The target is a thioredoxin-like fold domain-containing protein from Pseudomonadota.

Target sequence: MRYRARYAALLCLALSGAEPALSGQLHLATDLNQTGALSETRGIPIVLFFSTADCEYCEAVRTEFLNHITTDTDKTERALLREIRLDSVDQLVGFDRQQTTHAGFADRRGIELVPTIQFTDGRGTELEDQIVGLGTLGFYGAYLDRGIDRALDKLRNQIKD

Starting minibinder sequence: GEELVYATQKATKFYFVFQSLENLDRFEVIVFDYVTGEVVRFMIPTPARFERYKAKVDALVLN

Modelled complex:
Amino acid sequence: MRYRARYAALLCLALSGAEPALSGQLHLATDLNQTGALSETRGIPIVLFFSTADCEYCEAVRTEFLNHITTDTDKTERALLREIRLDSVDQLVGFDRQQTTHAGFADRRGIELVPTIQFTDGRGTELEDQIVGLGTLGFYGAYLDRGIDRALDKLRNQIKD
Amino acid sequence: GEELVYATQKATKFYFVFQSLENLDRFEVIVFDYVTGEVVRFMIPTPARFERYKAKVDALVLN
């Protein structure tokens, strides 16, 4: 005697990983394994922005350059932006699903200076040189855009078969 | 206020580190390259990280 299986998939909508696809907004990181999977699915890099609360240079990068990315529709599908706070013990799931904190994650990646930007693939492997500190203001945006462009090209060359 | 707690020159770059008197865990760093004219600014959020950064700069042998 066979039992009919019911489709229980109607309520499988726990899409905590469904971050807004239309948003390039900078989010405080919570789950880099999930962000990594999204990066691989969309073929776009992850921009890790390392900061602290008491950091005027970090605020300048956030407001002058990273928010610029979120308001430019041509750039919203080119990178996933995630913030890591060196002064925070808030929980964070790492790229390999390891439970950690923001501070612990930053320590393991050797980040001592803020602001710092890393360009990574979905596994957290760096694709381009980091941007460390805040230099000449007029050039920072170009360095950021070029870093994203080069990371994107590397990812799409890797994913193409 | 701030207090200068470290200054050195390595090759074409001057390194200045200031500790905040309002937050003793806060260090502001200014690196100036006198050949290119570039200035880079960043923060170091703990004394332990400052000591590691200082050791890295001190180890730059080609001054």
């Amino acid at each position: 005697m066979r039992y009919r299986a019911r489709y229980a998939a109607l309520l499988c909508l726990a899409l905590s990983g469904a971050e807004p696809a239309l948003s390039g907004q900078l989010h405080l990181a919570t789950d880099l394994n999930q962000t990594g999977a999204l990066s691989e699915t969309r073929g776009i890099p992850i921009v890790l922005f390392f900061s602290t609360a008491d950091c005027e240079y970090c605020e300048a990068v956030r407001t002058e350059f990273l928010n610029h990315i979120t308001t430019d529709t041509d750039k919203t599908e080119r990178a996933l932006l995630r913030e890591i706070r060196l002064d925070s013990v808030d929980q964070l799931v790492g790229f390999d699903r390891q439970q950690t904190t923001h501070a612990g994650f930053a320590d393991r990646r050797g980040i001592e200076l803020v602001p710092t930007i890393q360009f990574t693939d979905g596994r957290g492997t760096e694709l381009e040189d980091q941007i460390v500190g805040l230099g000449t203001l007029g050039f920072y945006g170009a360095y950021l855009d070029r870093g994203i462009d080069r990371a994107l090209d590397k990812l799409r060359n890797q994913i193409k078969d | 206020g701030e207090e200068l707690v470290y200054a050195t020159q390595k090759a074409t770059k001057f390194y200045f580190v200031f500790q905040s008197l309002e937050n003793l865990d806060r260090f502001e760093v200014i690196v100036f390259d006198y050949v290119t004219g570039e200035v880079v600014r960043f923060m170091i959020p703990t004394p332990a990280r400052f000591e590691r950064y200082k050791a890295k700069v001190d180890a730059l042998v080609l001054n």

All the structures and effects we discuss are computed predictions, judged at the binding interface, and none is measured.

We take the starting design as our template, the best design so far, and make R26K together with R52H. The pair is predicted to be tolerated, with no real gain, so the template stays. On binder strand 3, lysine keeps the salt bridge to target D54 but loses the hydrogen bond to its backbone. On helix 1, histidine still lies against target E112, with a hydrogen bond replacing the salt bridge.

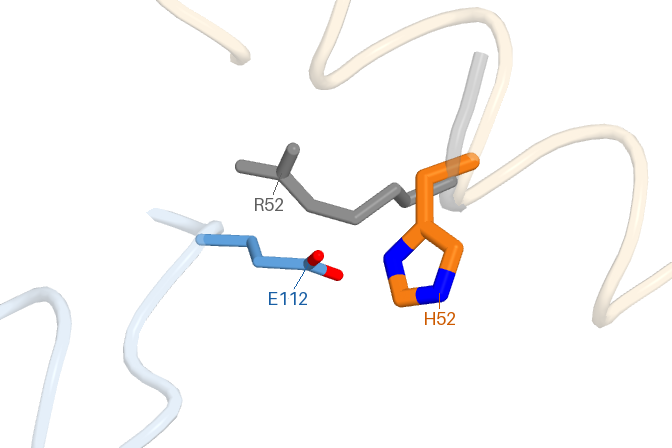
R52H beside target E112, with the old side chain in gray, the new one in orange and the target in blue. Here and below, any dashes link polar atoms that lie close in one sampled model; the text follows the consensus of the predictions, so the two can differ.

Next is R41D, on strand 4, which is predicted to be severely damaging. The arginine rests against target Y57, and its backbone hydrogen-bonds to that of target L134. With aspartate, the binder cannot be placed reliably, so we have no new contacts to inspect. Perhaps such a short, charged side chain suits neither the strand nor the neighboring ring.

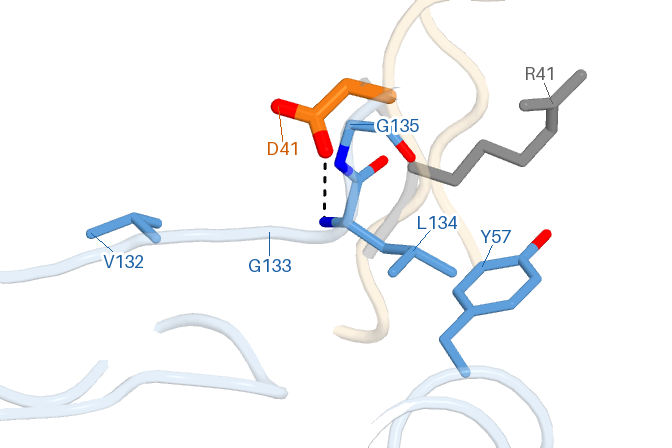
R41D with target Y57 and the loop from V132 to G135.

P45A, in a binder loop, is strongly disfavored by the calculation. Proline sits against target T52 and L86, whereas the alanine variant finds no convincing binding arrangement. Alanine may be too small for this spot, or may change the shape of the loop.

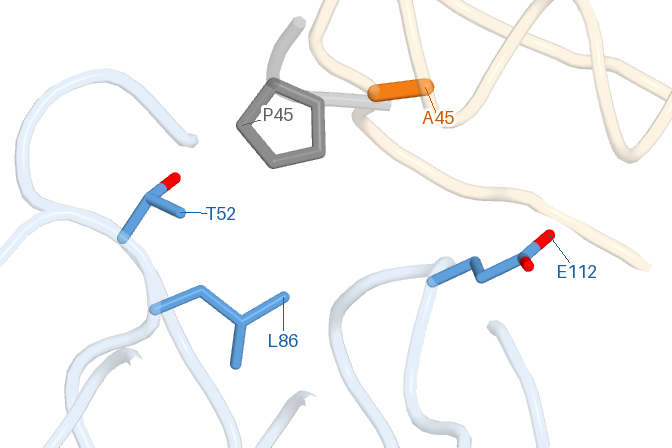
P45A laid onto the template's pose, near target T52, L86 and E112.

With N23D, in another loop, the modelled interface is essentially unchanged. The asparagine only grazes target D54, and the aspartate makes no lasting contact, which suggests a peripheral position.

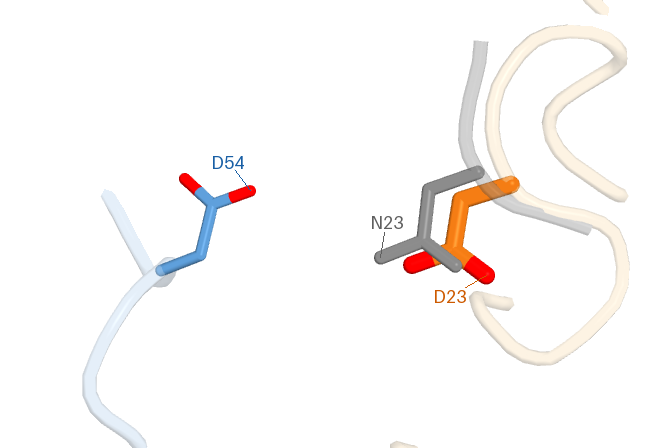
N23D and target D54.

Y53F, on helix 1, is predicted to be tolerated. Both rings lean on target L113, so the tyrosine hydroxyl appears to add little.

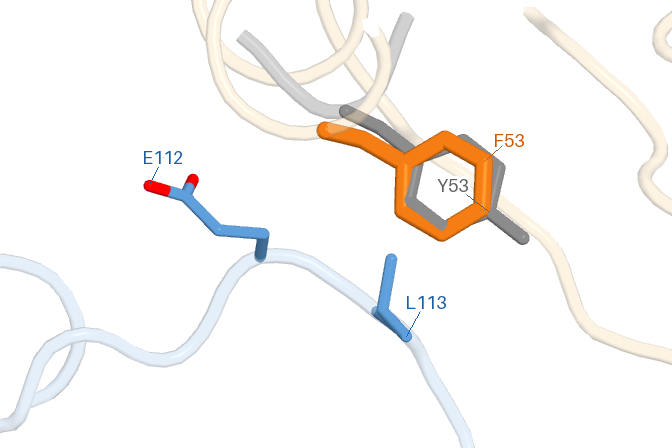
Y53F alongside target E112 and L113.

Now we pair R26K with V40R, and the expected affinity hardly moves. This time K26 keeps both the salt bridge and the backbone hydrogen bond to target D54. On strand 4, V40 touches target G133, while the arginine hydrogen-bonds to the backbone of V132 and G133 and reaches G135. New hydrogen bonds need not pay off, since polar groups give up water to form them.

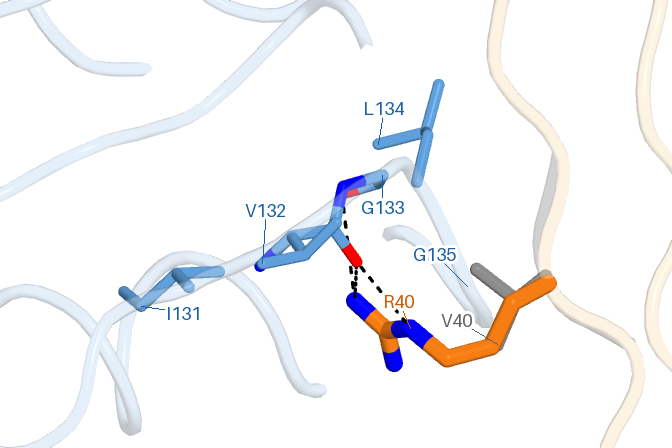
V40R and the target stretch from I131 to G135.

R26H on its own is neither favored nor disfavored by the calculation. Histidine gives up the salt bridge and hydrogen bond to target D54 and merely brushes that residue. Those links seem dispensable in this template, which is still the starting design.

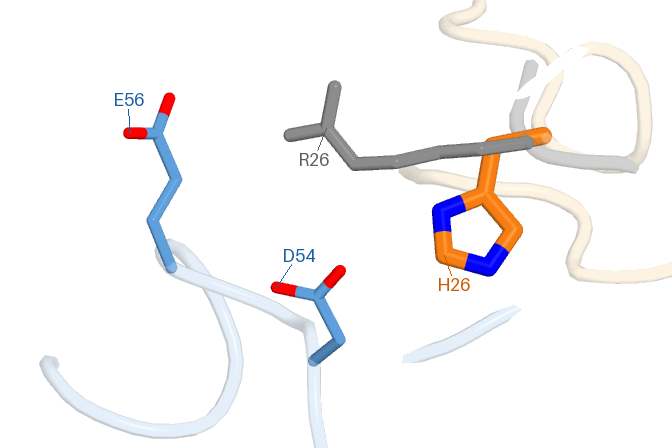
R26H with target D54 and E56.

The next variant combines V40M and M43I, both on strand 4, and the modelled interface improves. M40 extends the valine's contact with target G133 along L134 and G135. I43 keeps the backbone hydrogen bond to target V114 and the packing against C55 and Y57, and also packs against V114. Elsewhere, binder K56 gains a salt bridge to target E112. We cannot divide the credit here, and both mutations enter the template.

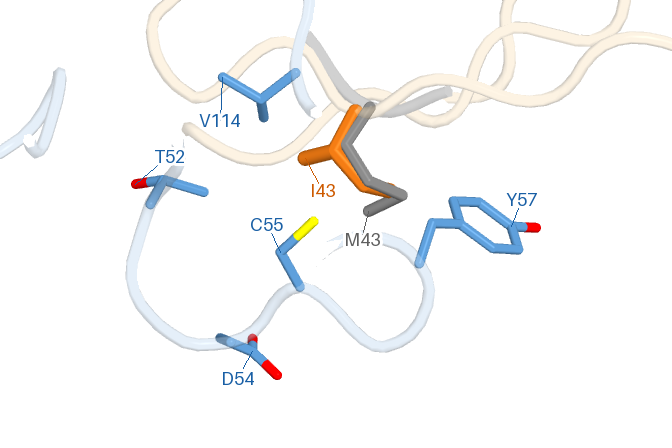
M43I among target T52, D54, C55, Y57 and V114.

On this template, M40G is expected to reduce affinity. Methionine lies along target G133, L134 and G135, while glycine leaves only a faint touch on the last two. A glycine-rich loop leaves its backbone exposed, and a side chain that covers it plausibly helps. We keep M40.

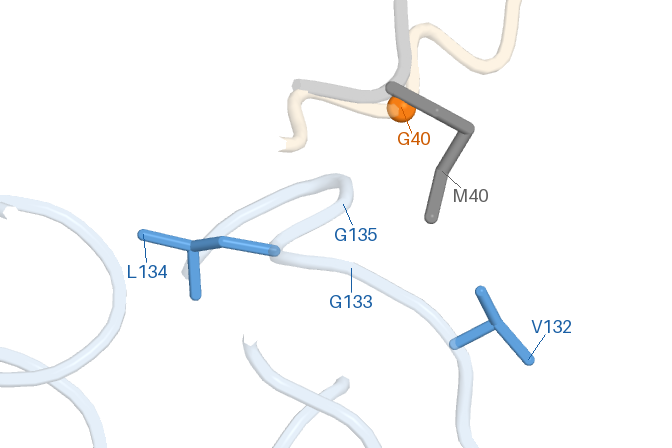
M40G opposite target V132 through G135.

Together, R26H and I43M are predicted to destabilize the complex greatly. Histidine loses the arginine's hydrogen bond to target D54 and its salt bridges, which in this template reach both D54 and E56. Methionine retains the backbone bond to target V114 and the contact with C55, but no longer packs against Y57 or V114. The salt bridge from binder K56 to target E112 also goes. Since R26H alone is tolerated in the starting design, suspicion falls on I43M, though this variant does not separate them.

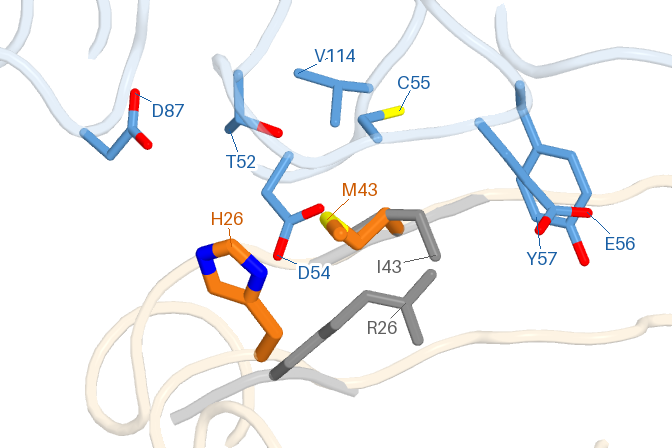
I43M and R26H with nearby target residues, including D54, C55, E56, Y57 and V114.

When we make I43L alone, the modelled interface deteriorates. Leucine preserves the backbone hydrogen bond and the contacts with target C55 and Y57, but loses the packing against V114, and binder R26 loses its salt bridge to target E56. The two side chains are isomers, so shape is the likely cause: isoleucine branches next to the backbone, which suits a strand and may fit this surface more snugly.

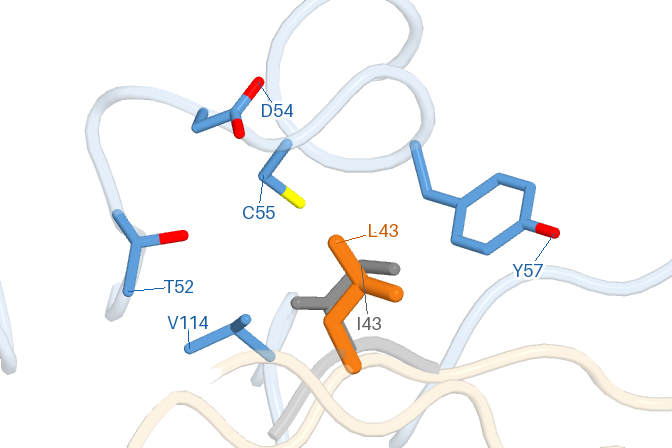
I43L surrounded by target T52, D54, C55, Y57 and V114.

Back in the loop, P45N is predicted to be advantageous. Asparagine keeps the proline's contacts with target T52 and L86 and adds a hydrogen bond to T52, something a proline side chain cannot offer. Nearby, binder R49 shifts its hydrogen bond from the backbone of target I111 to that of L86 and loses a salt bridge to E112. The bond to T52 may contribute, as may a resettling of the loop. N45 joins the template.

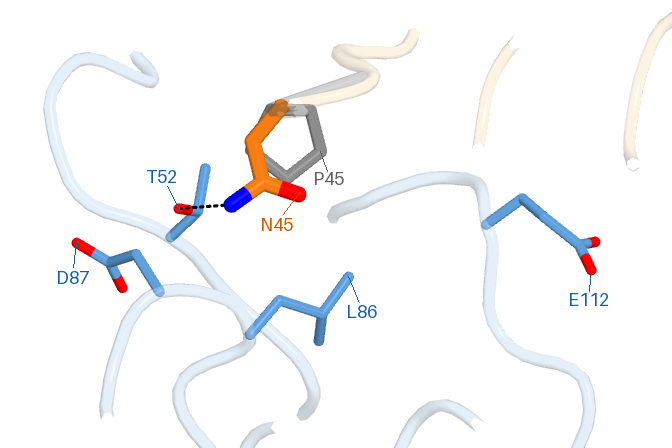
P45N with target T52, L86, D87 and E112.

F42G, on strand 4, is predicted to stabilize the complex. Phenylalanine covers target L113, V132 and G133, whereas glycine only skims Y57, L113 and V114. Binder V29 now meets target L113, while binder M40 and I43 each lose some packing. The contacts do not readily explain the gain, although removing the ring may let the surfaces settle differently. We carry G42 forward.

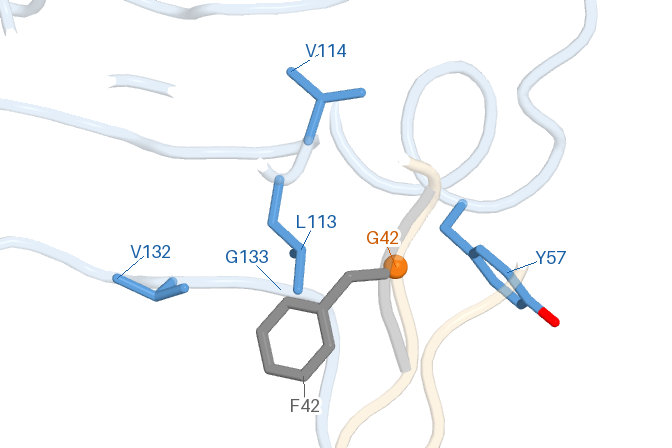
F42G facing target Y57, L113, V114, V132 and G133.

Y53R leaves the expected affinity about where it is. Tyrosine touches target E112 and L113, while arginine touches only E112 and forms no salt bridge despite the opposite charge. The ring seems optional, but with nothing gained, the template keeps it.

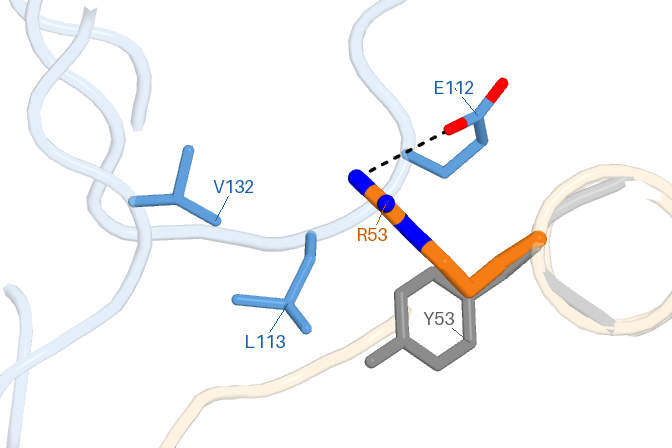
Y53R near target E112, L113 and V132.

The combination of R26E and I44H is disfavored by the calculation. Glutamate loses all of the arginine's links to target D54 and E56, plausibly through repulsion between like charges. On strand 4, histidine keeps the isoleucine's contact with target L113, and also touches E112 and hydrogen-bonds to its backbone. Meanwhile, binder I43 leaves target C55, N45 loses its hydrogen bond to target T52, and R52 its salt bridge to target E112. Either mutation, or both, could be responsible.

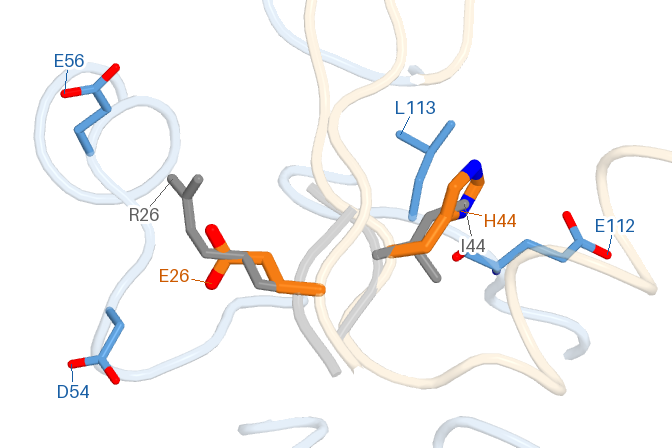
I44H and R26E with target D54, E56, E112 and L113.

R41E with I44V is predicted to be tolerated, and the template stands. Glutamate keeps the backbone bond to target L134 and the packing against Y57, to which it adds a hydrogen bond. Valine, like isoleucine, rests on target L113. Compare this with R41D: although the template differs, negative charge alone seems an unlikely explanation for that result, and side-chain length may matter more.

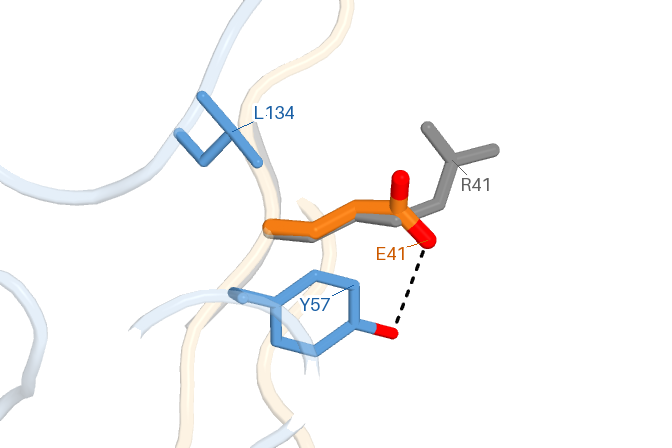
R41E beside target Y57 and L134.

With N45M, the modelled interface neither improves nor deteriorates. Methionine still touches target T52, but without the asparagine's hydrogen bond. That bond therefore looks inessential, and filling the space with something larger than alanine may count for more. N45 stays.

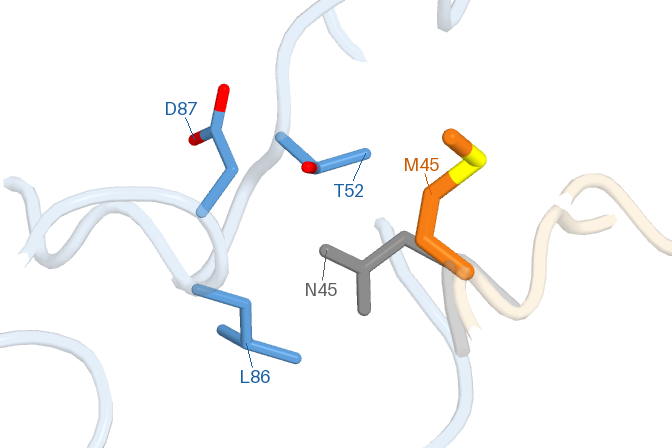
N45M next to target T52, L86 and D87.

On helix 1, R52M is predicted to be neutral. Methionine gives up the salt bridges to target D107 and E112 while remaining against E112. Exposed salt bridges often contribute little, and binder R49 and K56 also pair with these acids in the template, which may cushion the loss.

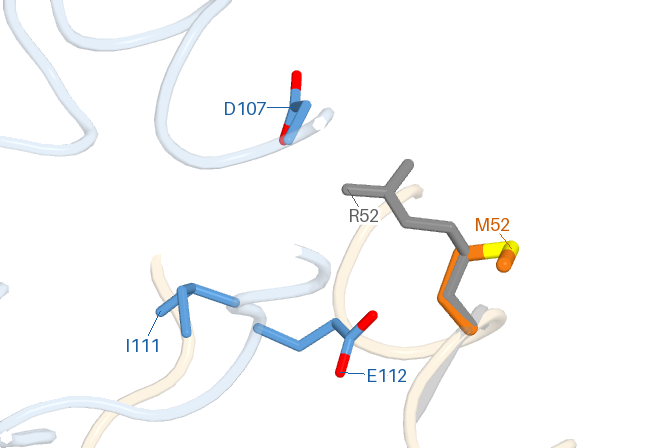
R52M with target D107, I111 and E112.

K56T, a turn further along the helix, is expected to have little effect on affinity. Lysine lies against target E112, forms a salt bridge with it and hydrogen-bonds to the backbone of G110, while threonine scarcely reaches E112. These polar contacts also seem expendable, and the template is unchanged.

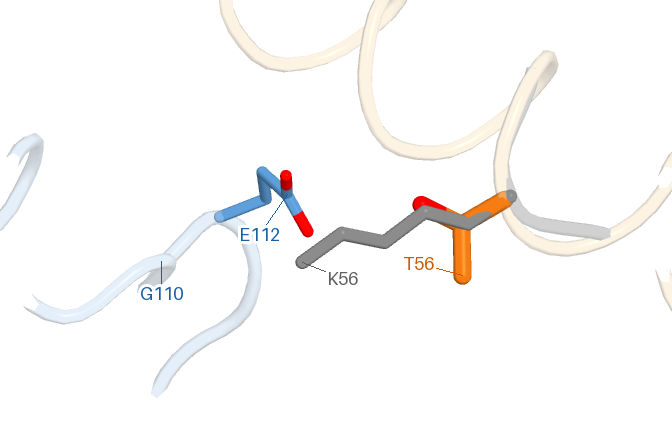
K56T near target G110 and E112.

The best design overall thus carries V40M, F42G, M43I and P45N. The calculation strongly favors it over the start, and its interface is predicted with confidence.

Final sequence: GEELVYATQKATKFYFVFQSLENLDRFEVIVFDYVTGEVMRGIINTPARFERYKAKVDALVLN

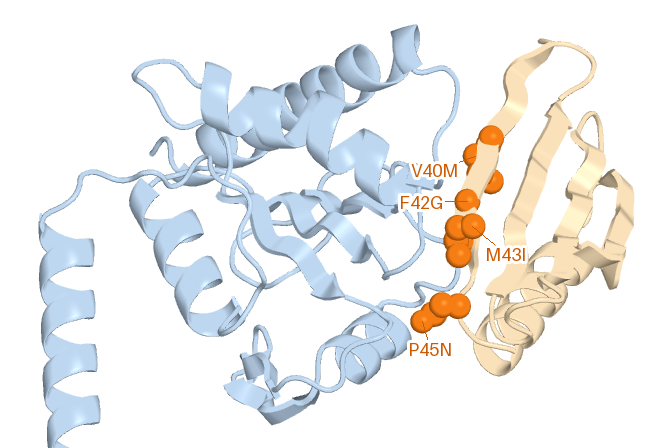
The whole final complex, with the target in pale blue, the binder in pale orange and the side chains that differ from the start as orange spheres.

So what does this target want from a binder? The predictions favor a strand that makes backbone hydrogen bonds from binder positions 41 and 43 to target L134 and V114. Along it, they favor isoleucine at 43 against target C55 and Y57, and a side chain such as methionine at 40 over the target loop around G133. Position 41 accepts a long side chain of either charge beside target Y57, glycine is preferred to phenylalanine at 42, and isoleucine or valine serves at 44 against target L113. At 45, asparagine is preferred to proline beside target T52, and methionine does about as well.

Around that core, binder positions 26, 52 and 56 face acidic target residues, yet each can lose its positive charge singly at little predicted cost in the template tested. The predictions argue most strongly against aspartate at 41, alanine at 45 and the pairing of H26 with M43. They also disfavor glycine at 40, leucine at 43 and the pairing of E26 with H44.